Biochemist: The target is the cadmium resistance transcriptional regulatory protein CadC.

Its sequence is: MKSKEAVQALSALAQESRLEVFRLLVRCGEEGLAAGQIAEQLDVPPATMSFHLKELTRAGLIEQRREGRSLIYTLDFKGMRSLLAYLTEDCCQGHPELCPPDYSKSDCRGSARSRGRKQKRM

The starting minibinder is: SAADERMKRILKASLRRRKKKLAPAIAKEMKRKYGLTPKQAKKMIAEITEALAPILDFMYDLYNNQ

The two are predicted to dock like this:
Amino acid sequence: MKSKEAVQALSALAQESRLEVFRLLVRCGEEGLAAGQIAEQLDVPPATMSFHLKELTRAGLIEQRREGRSLIYTLDFKGMRSLLAYLTEDCCQGHPELCPPDYSKSDCRGSARSRGRKQKRM
Amino acid sequence: SAADERMKRILKASLRRRKKKLAPAIAKEMKRKYGLTPKQAKKMIAEITEALAPILDFMYDLYNNQ
């Protein structure tokens, strides 16, 4: 993901109702909610909610799936992964020496100024 | 685990640092697309940042399968 795409995605949350939709779907997890349920819980008119859901979908922050005849909205986990990876890029991926060795399997494994250290079996 | 909690804290700090660097570009986009003033953009950027922090924890757990 490039910085322009990240800026556009974050800007899509720049409306109170869209931010609250986003927070609500985080709490709902993989189960998600139908558009009518979201509109009802947040007390937003259905037409207004439809517009907000479209904007969030376009930004890659939420997605819909069909369950029978219902459309269910959830977070777009691939989109969220890409965004959050970009926003945390300068942590482990840009500076692998800052990552804890006990987790840094792919980045820090052969690294370590501590290559000569014996904590590896640990 | 303790290692996971440490990593989550480090990731949230990285999130805030990157957001601070991007804030001028985000504010410009908010003005362009939604007409927000600088004051409104600053407020929204702060609220968005706070919303992302717990999601970072959730996505970390999902990805690392705790």

Structural biologist: The structures and binding changes here are all computational predictions, not experimental observations.

Biochemist: What does E29S do in the binder's first helix?

Structural biologist: It is predicted to be deleterious, so the starting design stays. Glu29 lies against the target's Val7 and Ser11. Serine hydrogen-bonds to Ser11 but no longer reaches Val7, and a salt bridge between binder Lys33 and target Glu55 also disappears. The shorter side chain may cover too little of this target helix.

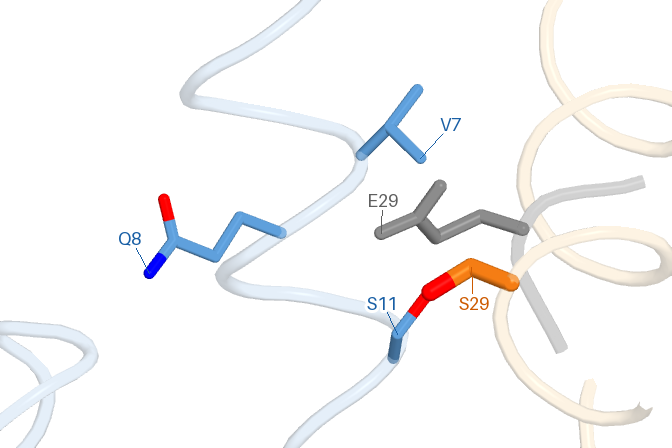
E29S beside target Val7, Gln8 and Ser11, with the old side chain gray, the new one orange and target residues blue. Throughout, dashed lines are the polar contacts of just the one model drawn; only those that persist from model to model count as bonds in the text.

Biochemist: And M30I, next door?

Structural biologist: That is also predicted to be deleterious. Both side chains touch the target's Ser11 and Ala14, so the contacts don't explain it. Possibly flexible methionine fits these small residues better than isoleucine, which branches close to the backbone.

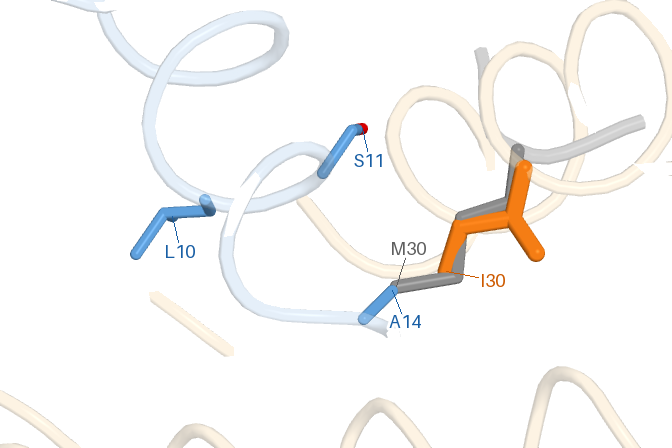
M30I with target Leu10, Ser11 and Ala14.

Biochemist: What about L11T, earlier in that helix?

Structural biologist: The prediction is deleterious. Binder Leu11 rests against the target's Thr88 and Cys91, whereas threonine reaches only Thr88. It is shorter, more polar and less suited to a helix, any of which could contribute.

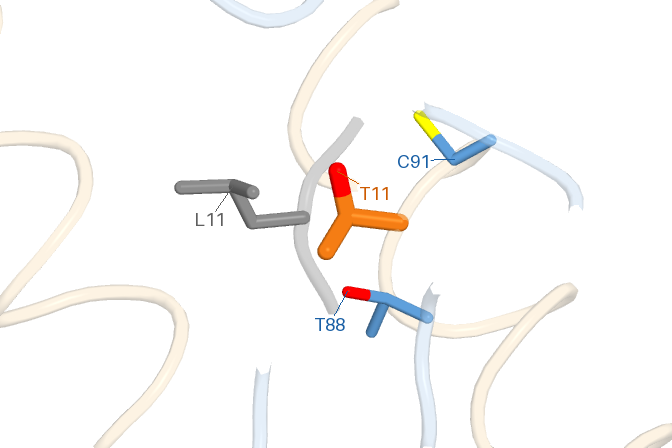
L11T with target Thr88 and Cys91.

Biochemist: How does F58Y fare, in the second helix?

Structural biologist: It is predicted to be neutral and isn't kept. Either ring meets the target's Phe77, so the added hydroxyl seems to offer little. Binder Ser14 loses its packing against target Thr88, and binder Lys33 its salt bridge, without evident cost.

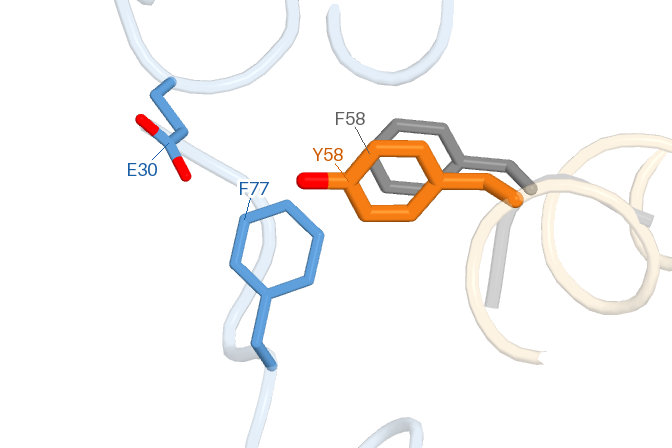
F58Y near target Glu30 and Phe77, with the old binder laid onto the new pose.

Biochemist: What happens with I26L, in the first helix?

Structural biologist: This mutation is predicted to be beneficial and gives the best design so far. Leucine touches the target's Val7 and Leu10, just as isoleucine does. Its different branching may fit that hydrophobic patch better, or its greater helix preference may help. The binder's Lys33 salt bridge goes here too, suggesting that it is dispensable.

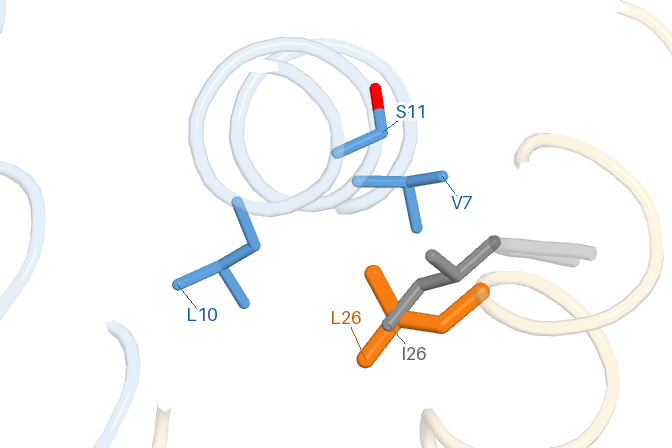
I26L with target Val7, Leu10 and Ser11.

Biochemist: From there, what about L26I together with F58H?

Structural biologist: The pair is predicted to be deleterious, so Leu26 and Phe58 stay. Ile26 still meets target Val7 and Leu10, but the smaller, more polar His58 leaves target Phe77 and finds no stable partner. Among other shifts, hydrogen bonds vanish between binder Ser14 and the target's Thr88 backbone, and between binder Tyr34 and target Arg18. Undoing the favorable leucine probably costs something by itself, so histidine's share is unclear.

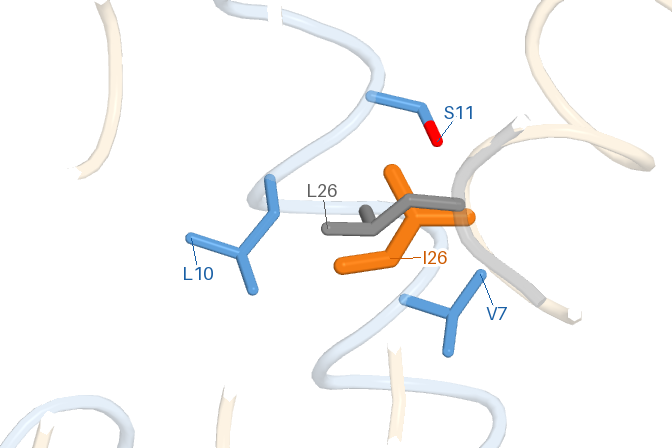
L26I with target Val7, Leu10 and Ser11.

Biochemist: And R18K, in the binder's first helix?

Structural biologist: It is predicted to be beneficial and is carried forward. Like arginine, lysine lies along the target's Tyr86 and Leu87 and forms a salt bridge with its Glu89. Elsewhere, binder Phe58 loses touch with target Phe77, so the contacts give no clear reason for the gain. A slimmer side chain may suit this site better than arginine's broad guanidinium group.

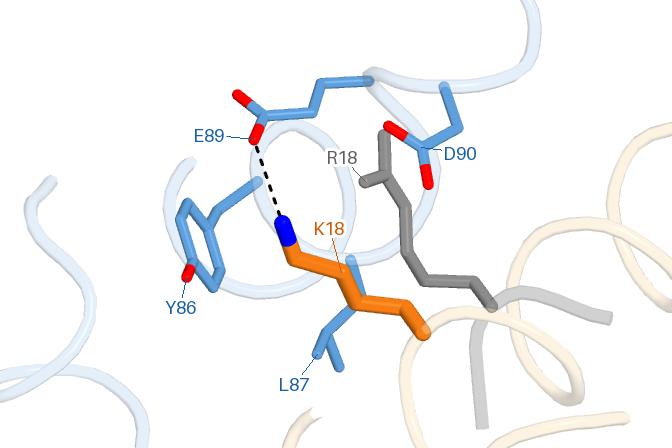
R18K with target Tyr86, Leu87, Glu89 and Asp90.

Biochemist: What does L15M do, a turn earlier?

Structural biologist: Its predicted effect is neutral, and Leu15 stays. Either hydrophobic side chain covers the target's Leu87. Binder Phe58 regains target Phe77 and binder Tyr63 engages target Arg81, while binder Ser14 loses packing against target Thr88, but these shifts bring no apparent advantage.

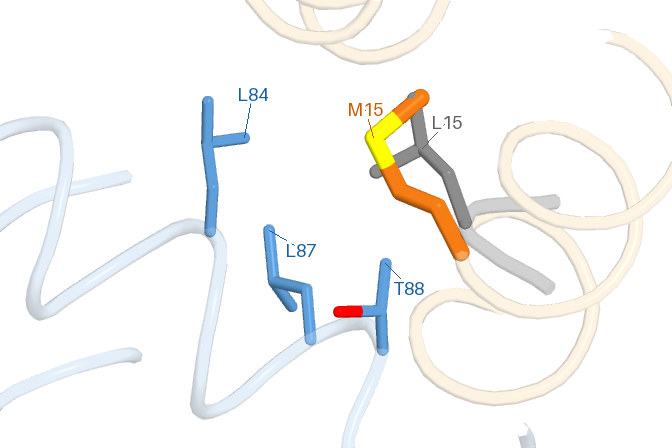
L15M with target Leu84, Leu87 and Thr88.

Biochemist: How about I55A with L62V, both in the second helix?

Structural biologist: Together they are predicted to be strongly beneficial, making this the best design so far. Ile55 contacts the target's Phe22, Val26 and Met80, while alanine keeps only Phe22. Binder position 62 stays peripheral, grazing target Phe77 as leucine and target Glu30 as valine.

The surroundings shift as well. Binder Leu52 gains target Leu10, and binder Phe58 gains target Gly29 and Leu75, while the binder's Met44 and Ile48 lose target Gln15 and Leu10, respectively. Less bulk may let the helix settle differently against this hydrophobic surface, but neither mutation appears alone, so neither can take the credit.

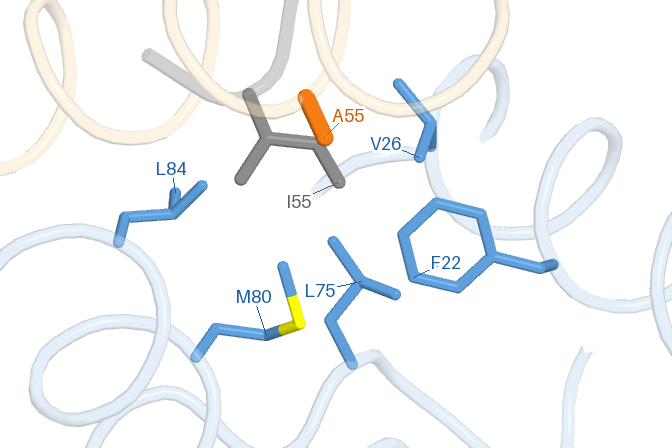
I55A with target Phe22, Val26, Leu75, Met80 and Leu84.

Biochemist: What about Y63W, near the binder's C terminus?

Structural biologist: That comes out neutral in the prediction, so tyrosine remains. Tyr63 touches the target's Arg81 and Cys108; tryptophan keeps Arg81 and trades Cys108 for Leu84. Meanwhile binder Leu15 loses target Leu87, and binder Met59 loses target Arg81. The larger ring seems to redistribute contacts without improving the fit.

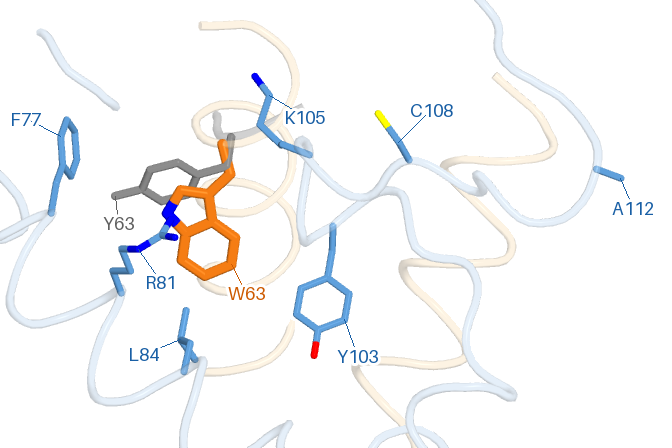
Y63W with nearby target residues, including Phe77, Arg81, Leu84 and Cys108.

Biochemist: And M7I, near the other end?

Structural biologist: It too is predicted to be neutral, and is left out. Met7 reaches Leu98 and Cys99 of the target, and isoleucine only Leu98. The contact with Cys99 apparently matters little.

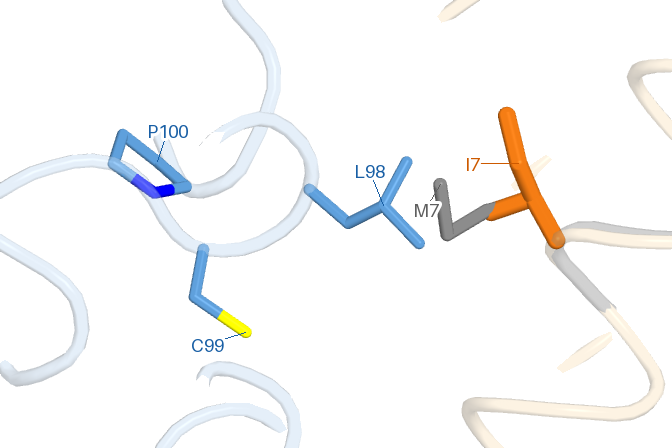
M7I with target Leu98, Cys99 and Pro100.

Biochemist: What does L56F do in the second helix?

Structural biologist: It is predicted to be strongly deleterious, so leucine stays. Leu56 nestles against the target's Leu84 and Thr88, and phenylalanine keeps only Leu84. The effect spreads to the first helix: binder Leu11 loses target Thr88 and Cys91, and binder Ser14 loses its hydrogen bond to the Thr88 backbone. The rigid ring is probably too bulky here and displaces that stretch of the target.

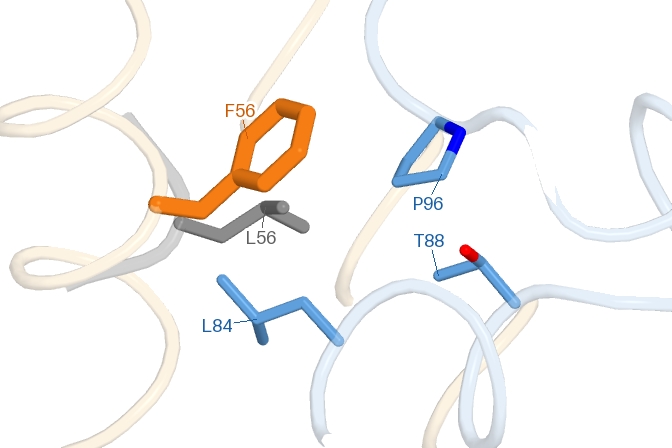
L56F with target Leu84, Thr88 and Pro96.

Biochemist: How does K19M fare, in the first helix?

Structural biologist: The prediction is beneficial, and this becomes the best design so far. Lys19 has no lasting contact with the target, whereas methionine reaches its Leu10 and Leu87. A flexible, uncharged chain plausibly suits these leucines, which lie far apart in sequence but close in the model. That seems to outweigh losing the hydrogen bond from binder Ser14 to the target's Thr88 backbone.

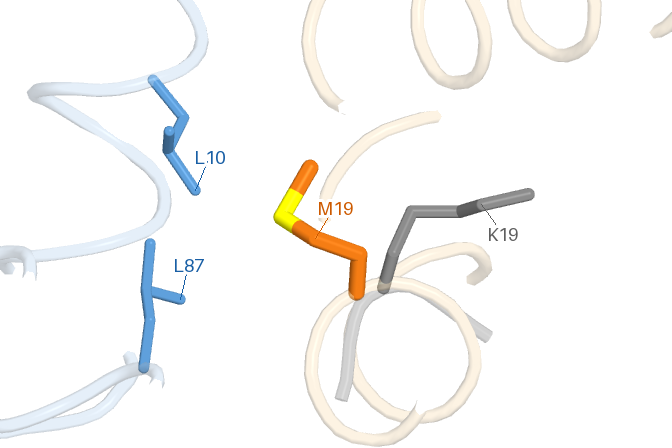
K19M with target Leu10 and Leu87.

Biochemist: And K18M beside it?

Structural biologist: This one is predicted to be neutral, so Lys18 is retained. Methionine still lies along the target's Tyr86 and Leu87, but gives up the hydrogen bond to Tyr86 and the salt bridge to Glu89. Binder Ser14 also loses its hydrogen bond to the target's Cys91 backbone. Nonpolar contact may therefore matter more than charge at position 18, consistent with a preference for a slim chain.

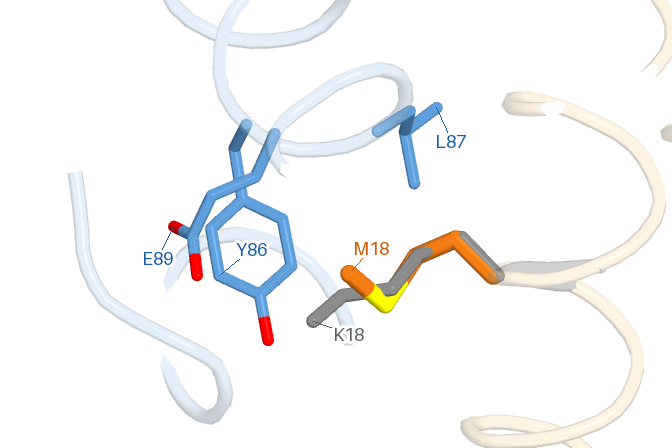
K18M near target Tyr86, Leu87 and Glu89, with the old binder laid onto the new pose.

Biochemist: What about Y34Q, at the end of the first helix?

Structural biologist: The predicted effect is neutral, and the mutation isn't adopted. Tyr34 touches the target's Ala14 and hydrogen-bonds to its Arg18 and the backbone of its Ser11. Glutamine stays against Ala14 and bonds to that residue's backbone instead. Binder Leu11 and Ala55 also gain target Tyr103 and Val26, respectively. One polar arrangement seems able to replace the other.

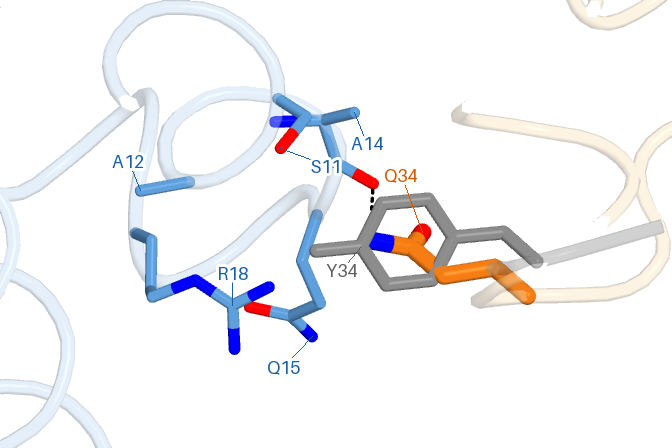
Y34Q with target Ser11, Ala12, Ala14, Gln15 and Arg18.

Biochemist: What does Y63W do now that the binder has Met19?

Structural biologist: Again it is predicted to be neutral, and Tyr63 stays. Either ring leans on the target's Arg81. With tryptophan, binder Met59 once more loses that arginine, while binder Ser14 regains its hydrogen bond to the target's Thr88 backbone. The bigger ring shows no advantage in either setting.

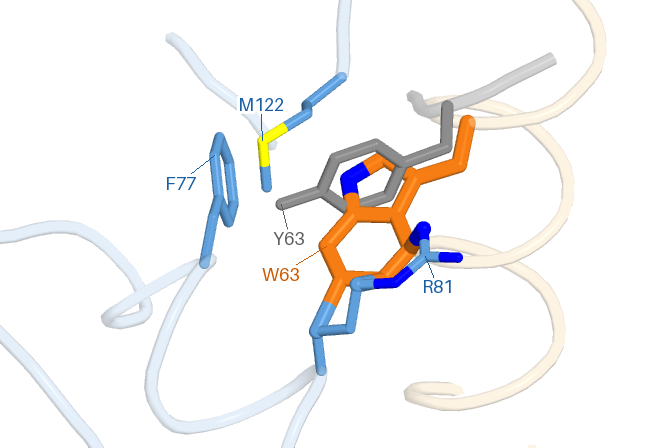
Y63W with target Phe77, Arg81 and Met122.

Biochemist: Which design is best overall?

Structural biologist: The one carrying R18K, K19M, I26L, I55A and L62V. Relative to the start, that combination is predicted to be strongly beneficial, and its interface is modelled with confidence.

Its sequence is: SAADERMKRILKASLRRKMKKLAPALAKEMKRKYGLTPKQAKKMIAEITEALAPALDFMYDVYNNQ

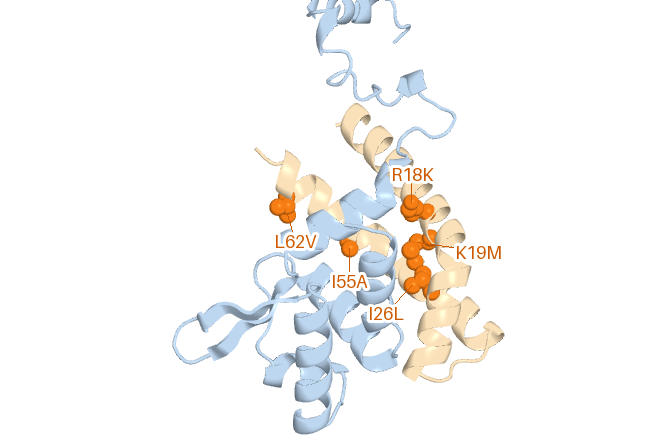
The whole final complex, with the target pale blue, the binder pale orange and side chains that differ from the start as orange spheres.

Biochemist: So what does this target want from a binder?

Structural biologist: The predictions favor two helices presenting a mostly hydrophobic face of well-sized side chains. On the first, Leu11 covers target Thr88 and Cys91, leucine or methionine at 15 covers target Leu87, Met19 spans target Leu10 and Leu87, and Leu26 meets target Val7 and Leu10. Polar contacts accompany these, from binder Ser14 and Arg17 to target Asp90 and from binder Lys18 to target Glu89, although methionine does about as well at 18. Binder position 34 accepts tyrosine or glutamine.

On the second helix, they favor small Ala55 against target Phe22, in combination with Val62. Binder Ile48 and Leu52 cover the patch formed by target Leu10, Leu13, Ala14 and Phe22, while binder Leu56 fits against target Leu84 and Thr88. An aromatic Phe58, a flexible Met59 and either tyrosine or tryptophan at 63 complete the face around target Phe77 and Arg81.

In the binder, the predictions argue most strongly against phenylalanine at 56. They also disfavor threonine at 11, serine at 29, isoleucine at 26 or 30, arginine at 18 and lysine at 19, with histidine at 58 suspect but not isolated. Overall, they appear to reward a good nonpolar fit more than added bulk or charge.